Q: The target is 4a-hydroxytetrahydrobiopterin dehydratase from Sulfobacillus: MRLSQDKVVTELQHMPGWEWVSPGAIRKEFVFADFTGSVQFVGRTVHPANAMGHHPDIDIRYNRVLITLTTHDEGGVTAKDLELAQKLDLLE

The starting design is a 67-residue minibinder: RAASARFRFSSDELTINLEAPRDEIEAMIDELIEVLPEQNGLALESIEFFPPPDGDTVRARLRLRPR

Backbone model:
């Protein structure tokens, strides 16, 4: 079920580095020492994402990994996006 | 110049859309296929290369599947 922007922004207060992106996504940039670190982080996301059946949009630029989460079928942010975001923070 | 890798997951496949400078793309592909399969039980299925839009960068698509 799609969450309101106000609900999402409230939850993001407890999720450092995650921000709302219009029209309905959350996004965080993770920074590593080098490209190897970025690739290793992305590799760690595969099993948790598969286990949830929910996957991030991932963009690596050298040592920086930009993660964007949205539920395409709902056209916005759902509880799955927030749950996956919290799991990804633990993989850093 | 700037390099990026964009990942797309499906139920039985991981697709990586890589855009990188011509002199970096092979090293970046090597790193992706060295790290990701070992961490995740994936095997490289294919690499496709695409004509560069401006000649300075090369585009490639890697497809990985569960072993």
């Amino acid at each position: 079920m799609r969450l309101s922007q106000d609900k999402v922004v409230t939850e993001l207060q407890h999720m450092p580095g995650w921000e709302w992106v219009s029209p309905g996504a959350i996004r965080k940039e993770f920074v590593f020492a080098d490209f190897t670190g970025s690739v290793q982080f992305v590799g760690r996301t595969v099993h948790p994402a598969n286990a949830m059946g929910h996957h991030p949009d991932i963009d690596i630029r050298y040592n920086r990994v930009l993660i964007t989460l949205t539920t395409h079928d709902e056209g916005g942010v759902t509880a799955k996006d927030l749950e996956l975001a919290q799991k990804l923070d633990l993989l850093e | 110049r700037a390099a990026s890798a964009r990942f797309r997951f499906s139920s039985d496949e991981l697709t990586i859309n890589l855009e990188a400078p011509r002199d970096e793309i092979e090293a970046m592909i090597d790193e992706l296929i060295e790290v990701l399969p070992e961490q995740n039980g994936l095997a490289l299925e294919s690499i496709e290369f695409f004509p560069p839009p401006d000649g300075d960068t090369v585009r490639a698509r890697l497809r990985l599947r569960p072993r």

Where do they meet?

A: The binder's first strand pairs with the target strand running from Asp57 to Arg61, beside target His55 and Tyr62. The binder's first helix lies against a target helical face spanning Phe35 to His47. Every structure and binding outcome here is computed, not measured.

Q: Is M28Y predicted to help or hurt?

A: Neither. Tyrosine touches target Phe35 from the binder's helix, as methionine does. Nearby, binder Ala3 gains a backbone hydrogen bond with target Tyr62, while binder Glu24 loses contact with it. The starting sequence remains the working design.

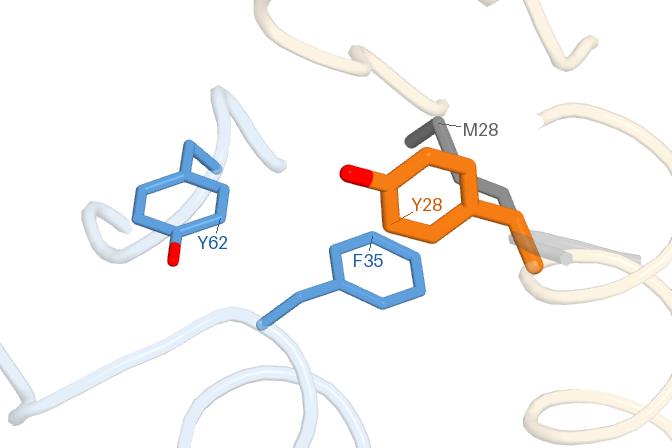
M28Y beside target Phe35 and Tyr62, with the old side chain gray, the new one orange and target residues blue. Only one of the repeated predictions is pictured each time, with dashes for its possible hydrogen bonds; the text counts only contacts that most of the models share.

Q: Is A5G with E31R predicted to improve on the working design?

A: No, it is a large step backward, with no reliable placement on the target. Binder Ala5 normally pairs backbones with target Ile60, and binder Glu31 hydrogen-bonds to target Thr36. Glycine may loosen the strand and arginine may spoil that bond, but their effects cannot be separated.

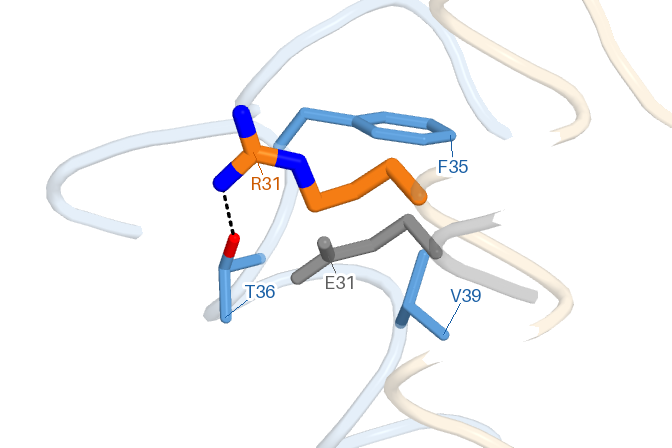
E31R with target Phe35, Thr36 and Val39.

Q: Should A2H with A3K improve modelled binding, or be a liability?

A: A severe liability, leaving the docking uncertain. Both alanines lie in a binder loop, Ala2 grazing target Arg61 and Tyr62, and Ala3 resting against Tyr62. Added bulk, or positive charge near Arg61, may be to blame.

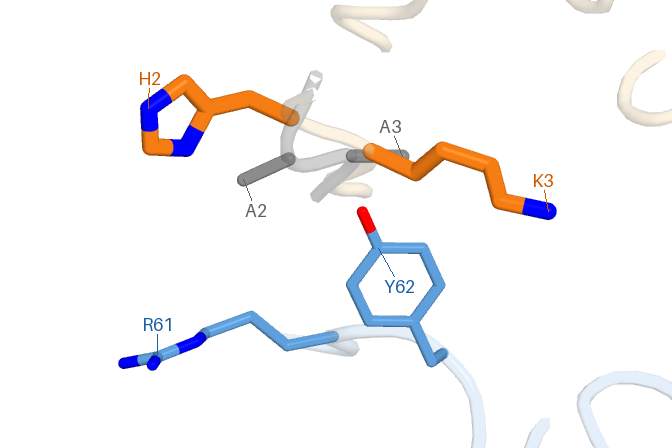
A3K and A2H with target Arg61 and Tyr62.

Q: Characterise the predicted outcome of Q39E.

A: Essentially unchanged binding. In the binder's helix, Gln39 touches target Gly43 and hydrogen-bonds to the backbone of target Gln40. Glutamate only brushes target His47, so those contacts seem dispensable. Gln39 stays.

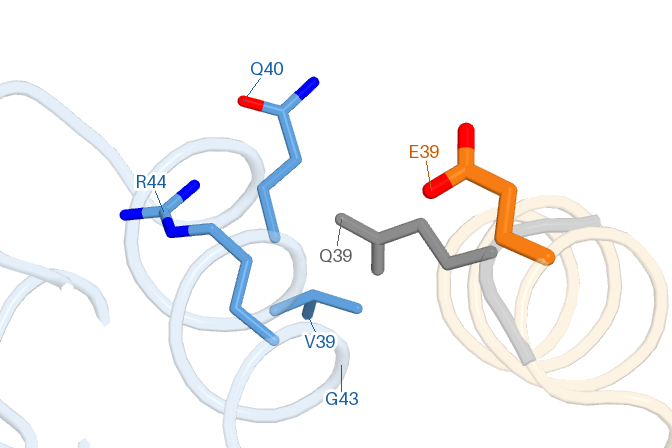
Q39E with target Val39, Gln40, Gly43 and Arg44.

Q: Would switching to S11Q with N40A improve predicted binding?

A: Yes, greatly, and this becomes the working design. Binder loop position 11 makes no lasting target contact either way. In the binder's helix, Asn40 touches target Gly43 and Val46 and hydrogen-bonds to the Gly43 backbone; alanine keeps only Val46. A small nonpolar residue may suit this close approach, though neither mutation is isolated.

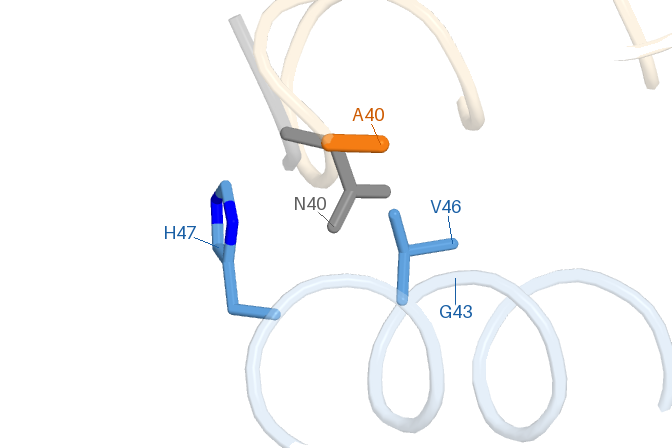
N40A with target Gly43, Val46 and His47.

Q: Is F9L worth pursuing for binding?

A: No, it is predicted to bind worse. From the binder's first strand, Phe9 reaches target Val46, His55 and Ile58. Leucine loses Ile58, probably filling this hollow less well, even though binder Gln11 gains a hydrogen bond to the backbone of target Asn50.

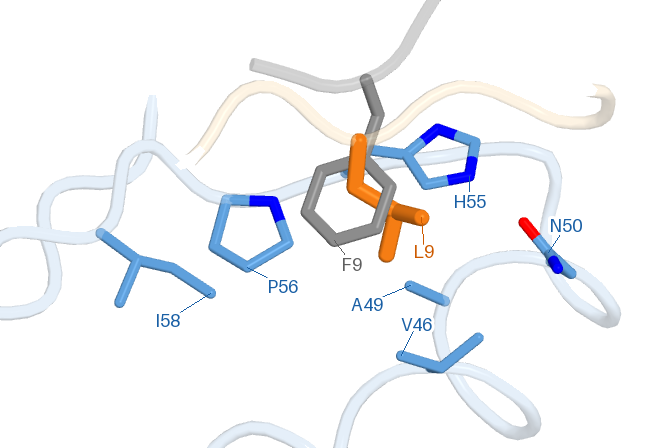
F9L with target Val46, Ala49, Asn50, His55, Pro56 and Ile58.

Q: Do R6S, F7M, F9Q and L36Y together help or hurt in the model?

A: They hurt badly, and no dependable complex emerges. The binder gives up Arg6 beside target Asp59, Phe7 against target Val42, Ile58 and Ile60, and Phe9 in its hollow. Tyrosine also enlarges binder Leu36, next to target Val39. Losing both phenylalanines is a plausible cause, but an unproven one.

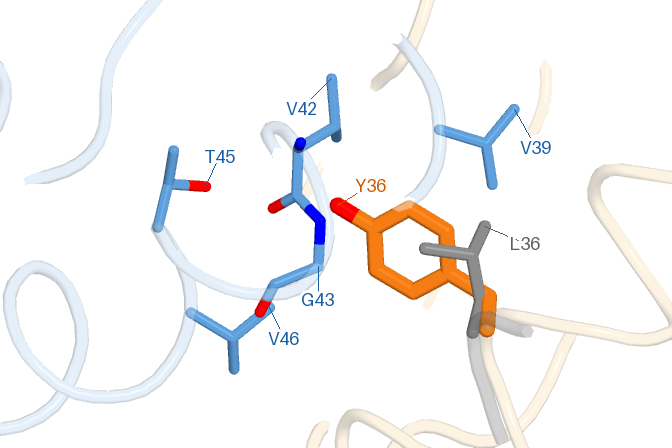
L36Y with target Val39, Val42, Gly43, Thr45 and Val46.

Q: Is E31F expected to be an improvement?

A: No, a major step backward, with no trustworthy docking. Glu31 in the binder's helix lies against target Phe35 and Thr36 and hydrogen-bonds to the threonine. Phenylalanine cannot make that bond and may be too bulky here.

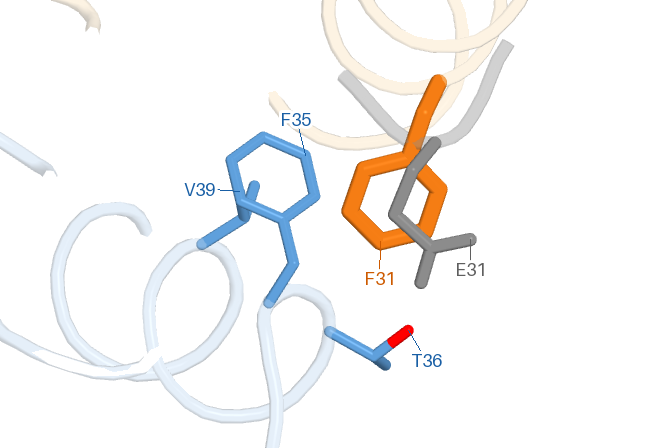
E31F with target Phe35, Thr36 and Val39.

Q: Is A3V a predicted gain or a liability?

A: Neither; it is neutral. Valine keeps this binder loop against target Tyr62, and its backbone adds a hydrogen bond to target Arg61, with no evident benefit. The working design retains Ala3.

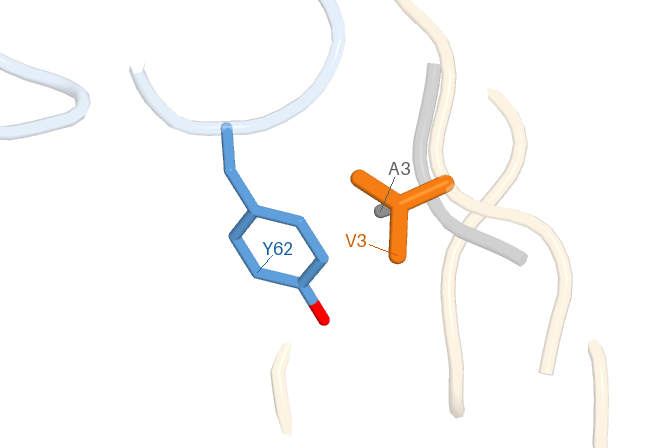
A3V with target Tyr62.

Q: Characterise the modelled outcome of Q39E now that binder Ala40 is present.

A: Binding is again about the same. Both side chains touch target Gln40 and Gly43. A hydrogen bond from the binder's backbone to target His47 disappears, while binder Ala40 picks up target Gly43. The charge seems tolerated, but is not carried forward.

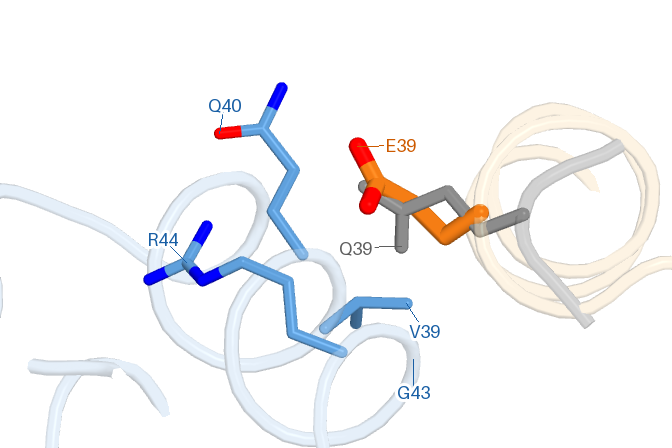
Q39E with target Val39, Gln40, Gly43 and Arg44.

Q: Would adopting R1Q improve predicted binding?

A: No, it is a lateral change. Neither residue at the binder's tip holds a lasting contact with the target, and Arg1 stays.

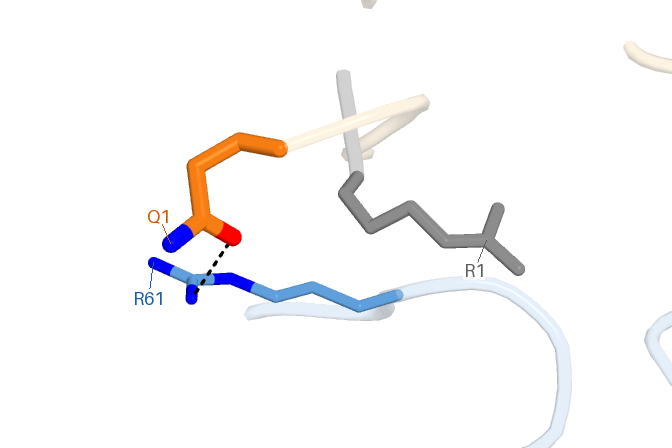
R1Q with target Arg61.

Q: Is the variant with I16V, M28Y, V35I and L36M worth pursuing?

A: Yes, it is predicted to bind far better and becomes the working design. Along the binder's helix, Tyr28 adds target Tyr62 to its Phe35 contact, Ile35 keeps target Val39 and Gln40, and Met36 meets target Gly43 instead of Val39. Binder Val16 stays off the interface.

Binder Ala3 now touches target Phe35 and pairs backbones with Tyr62, and binder Arg8 meets target Asp57. Binder Arg6 leaves target Asp59, and binder Glu24 loses its hydrogen bond to Tyr62. The helix may be seating better, but no single mutation earns the credit; M28Y alone is neutral in the starting design.

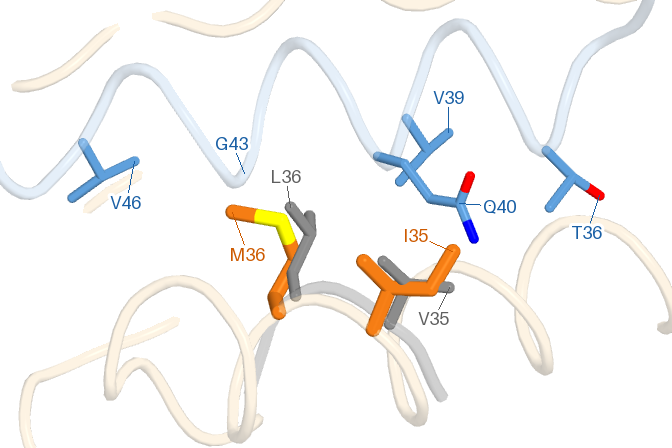
V35I and L36M with target Thr36, Val39, Gln40, Gly43 and Val46.

Q: Is A5T expected to help or hurt?

A: It hurts greatly, and the binder shifts. Binder Ala5 pairs backbones with target Ile60, whereas threonine merely skims target Asp57, Ile58 and Asp59. Binder Ala3 and Ser4 also lose contacts. The branched side chain probably lacks room at this strand junction.

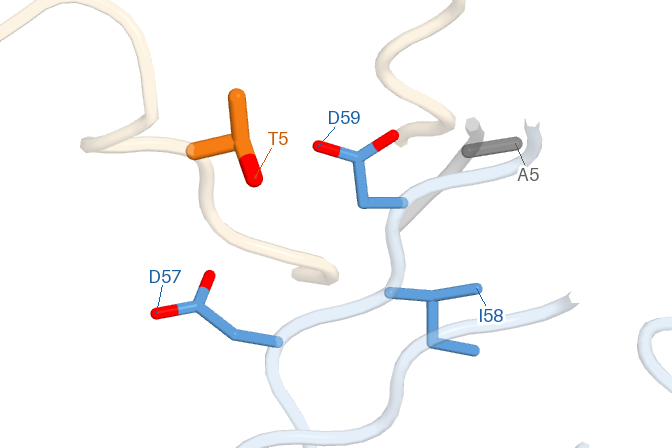
A5T with target Asp57, Ile58 and Asp59, the old binder laid onto the new pose.

Q: Are R8Q, Y28R, E31G and P52L together a predicted improvement?

A: No, a large step backward. Binder Arg8 forms salt bridges with target Asp57 and Asp59 and hydrogen-bonds to the Ile58 backbone; glutamine keeps none of this. Binder Arg28 retains target Phe35 but not Tyr62, and binder Gly31 loses target Thr36. Binder position 52 stays off the interface. The lost polar contacts probably matter, though blame cannot be divided.

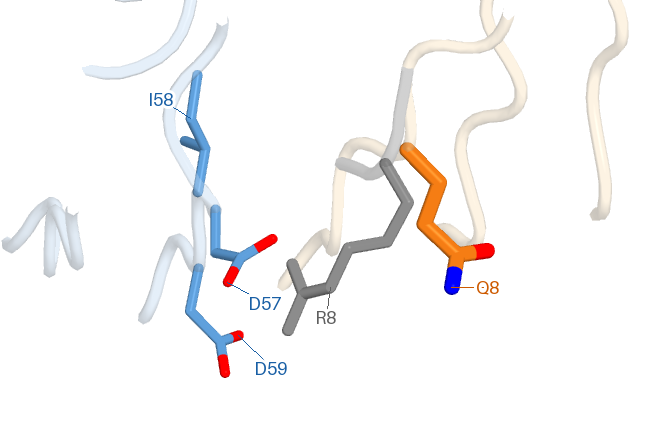
R8Q with target Asp57, Ile58 and Asp59.

Q: Does R1Q with E31G improve computed binding, or is it a liability?

A: It is a liability. Binder Gly31 cannot make glutamate's hydrogen bond to target Thr36 and may weaken the helix. However, binder Arg1 now touches target Tyr62, and glutamine does not, so the earlier neutral result for R1Q does not clear it.

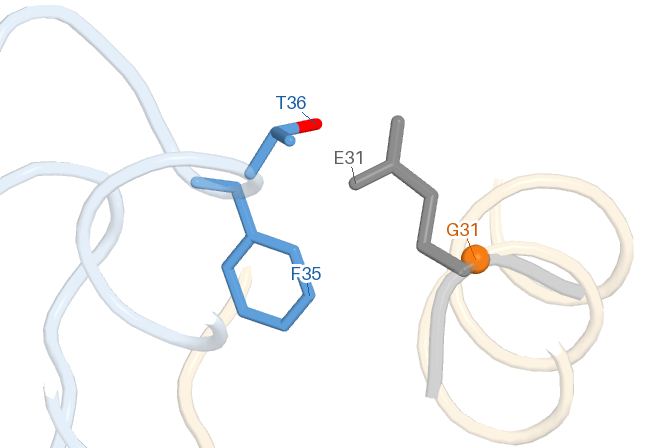
E31G with target Phe35 and Thr36.

Q: Characterise the predicted outcome of F7Y, R8F, I35R and G41Y.

A: Severely impaired binding, with no credible placement. On the binder's strand, Tyr7 brings a hydroxyl toward nonpolar target Val42, Ile58 and Ile60, and Phe8 cannot form salt bridges. Binder Arg35 puts charge by target Val39, and Tyr41 enlarges a binder loop glycine near target His47. Any could contribute.

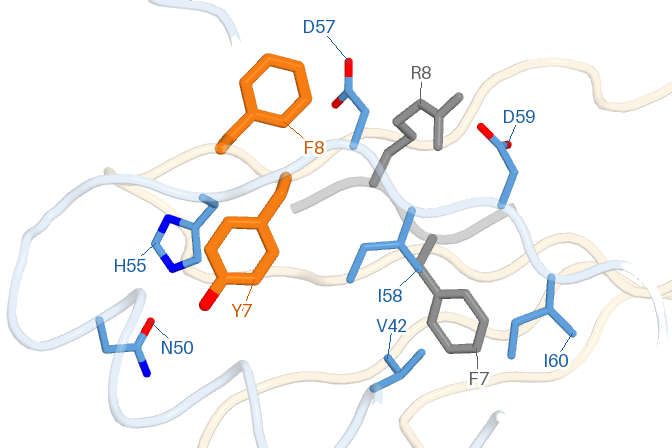
F7Y and R8F with target Val42, Asn50, His55 and Asp57 through Ile60, the variant laid onto the earlier design's pose.

Q: Would adding A3V to the present working design improve predicted binding?

A: Yes, and it is carried forward. Binder Val3 keeps alanine's contact with target Phe35 and backbone bond with Tyr62, and now also nestles against Tyr62, which binder Tyr28 releases. Valine is neutral in the earlier design, where position 3 does not reach Phe35, so the gain may depend on sitting between both rings.

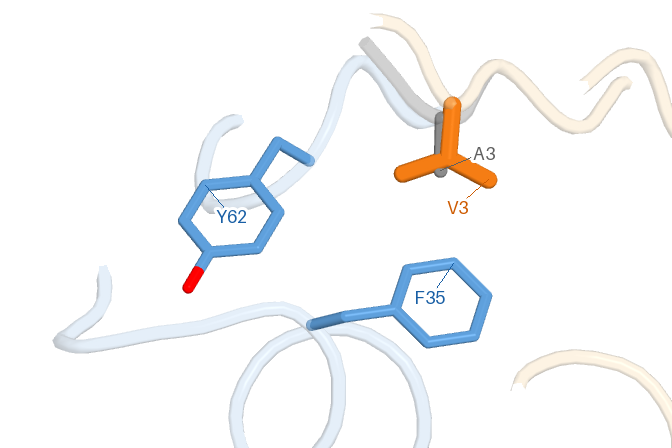
A3V with target Phe35 and Tyr62.

Q: Is the variant with R1W, R8K, L18A and I35R worth pursuing?

A: No, it is predicted to bind far worse, and its docking is unresolved. Binder Arg1 normally touches target Tyr62, and binder Leu18 grazes target Phe35. Lysine may not reproduce binder Arg8's hold on both aspartates, while arginine may suit target Thr36, Val39 and Gln40 less well than binder Ile35. The cause is not isolated.

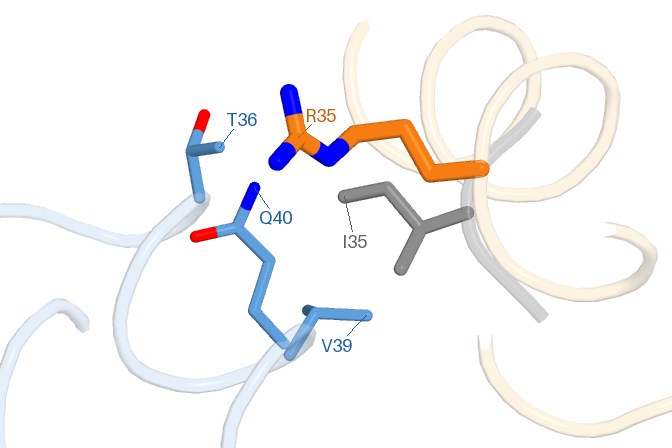
I35R with target Thr36, Val39 and Gln40, the variant laid onto the earlier design's pose.

Q: Are S4R, L32K, A40S and L42V together predicted to help or hurt?

A: They hurt heavily, leaving no convincing complex. Binder Arg4 brings like charge near target Arg61, and binder Lys32 replaces a leucine against target Val39. Binder Ala40 and Leu42, both touching target Val46, become more polar and shorter, respectively. Weaker hydrophobic packing is one possible explanation.

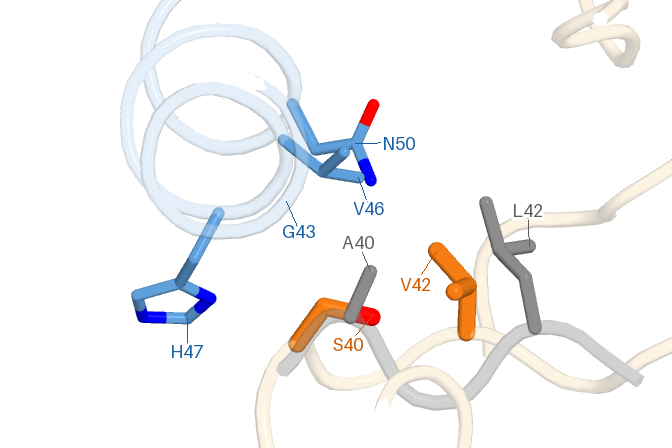
A40S and L42V with target Gly43, Val46, His47 and Asn50.

Q: Which design is best overall?

A: The one carrying A3V, S11Q, I16V, M28Y, V35I, L36M and N40A, which has a confidently modelled interface and is predicted to bind far better than the start: RAVSARFRFSQDELTVNLEAPRDEIEAYIDELIEIMPEQAGLALESIEFFPPPDGDTVRARLRLRPR

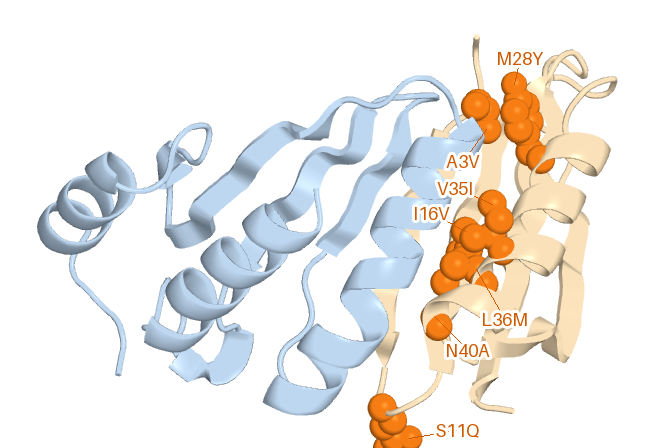
The final complex, with the target pale blue, the binder pale orange and side chains that differ from the start as orange spheres.

Q: What does this target want from a binder?

A: The predictions favor backbone pairing with target Ile58, Ile60 and Tyr62. Along that stretch of the binder, they favor Val3 between target Phe35 and Tyr62, a small Ala5, Phe7 and Phe9 against the hydrophobic surface, and Arg8 facing target Asp57 and Asp59.

On the binder's helix, they favor Glu31 bonding to target Thr36, with Tyr28, Leu32, Ile35, Met36 and a small Ala40 covering the face from target Phe35 to Val46, backed by binder Leu42. Binder position 39 accepts glutamine or glutamate.

The clearest things to avoid in the binder are threonine at 5, leucine at 9 and phenylalanine at 31. Replacing Arg8 or putting charge at 32 or 35 also looks unfavorable, though that evidence comes only from combined mutations.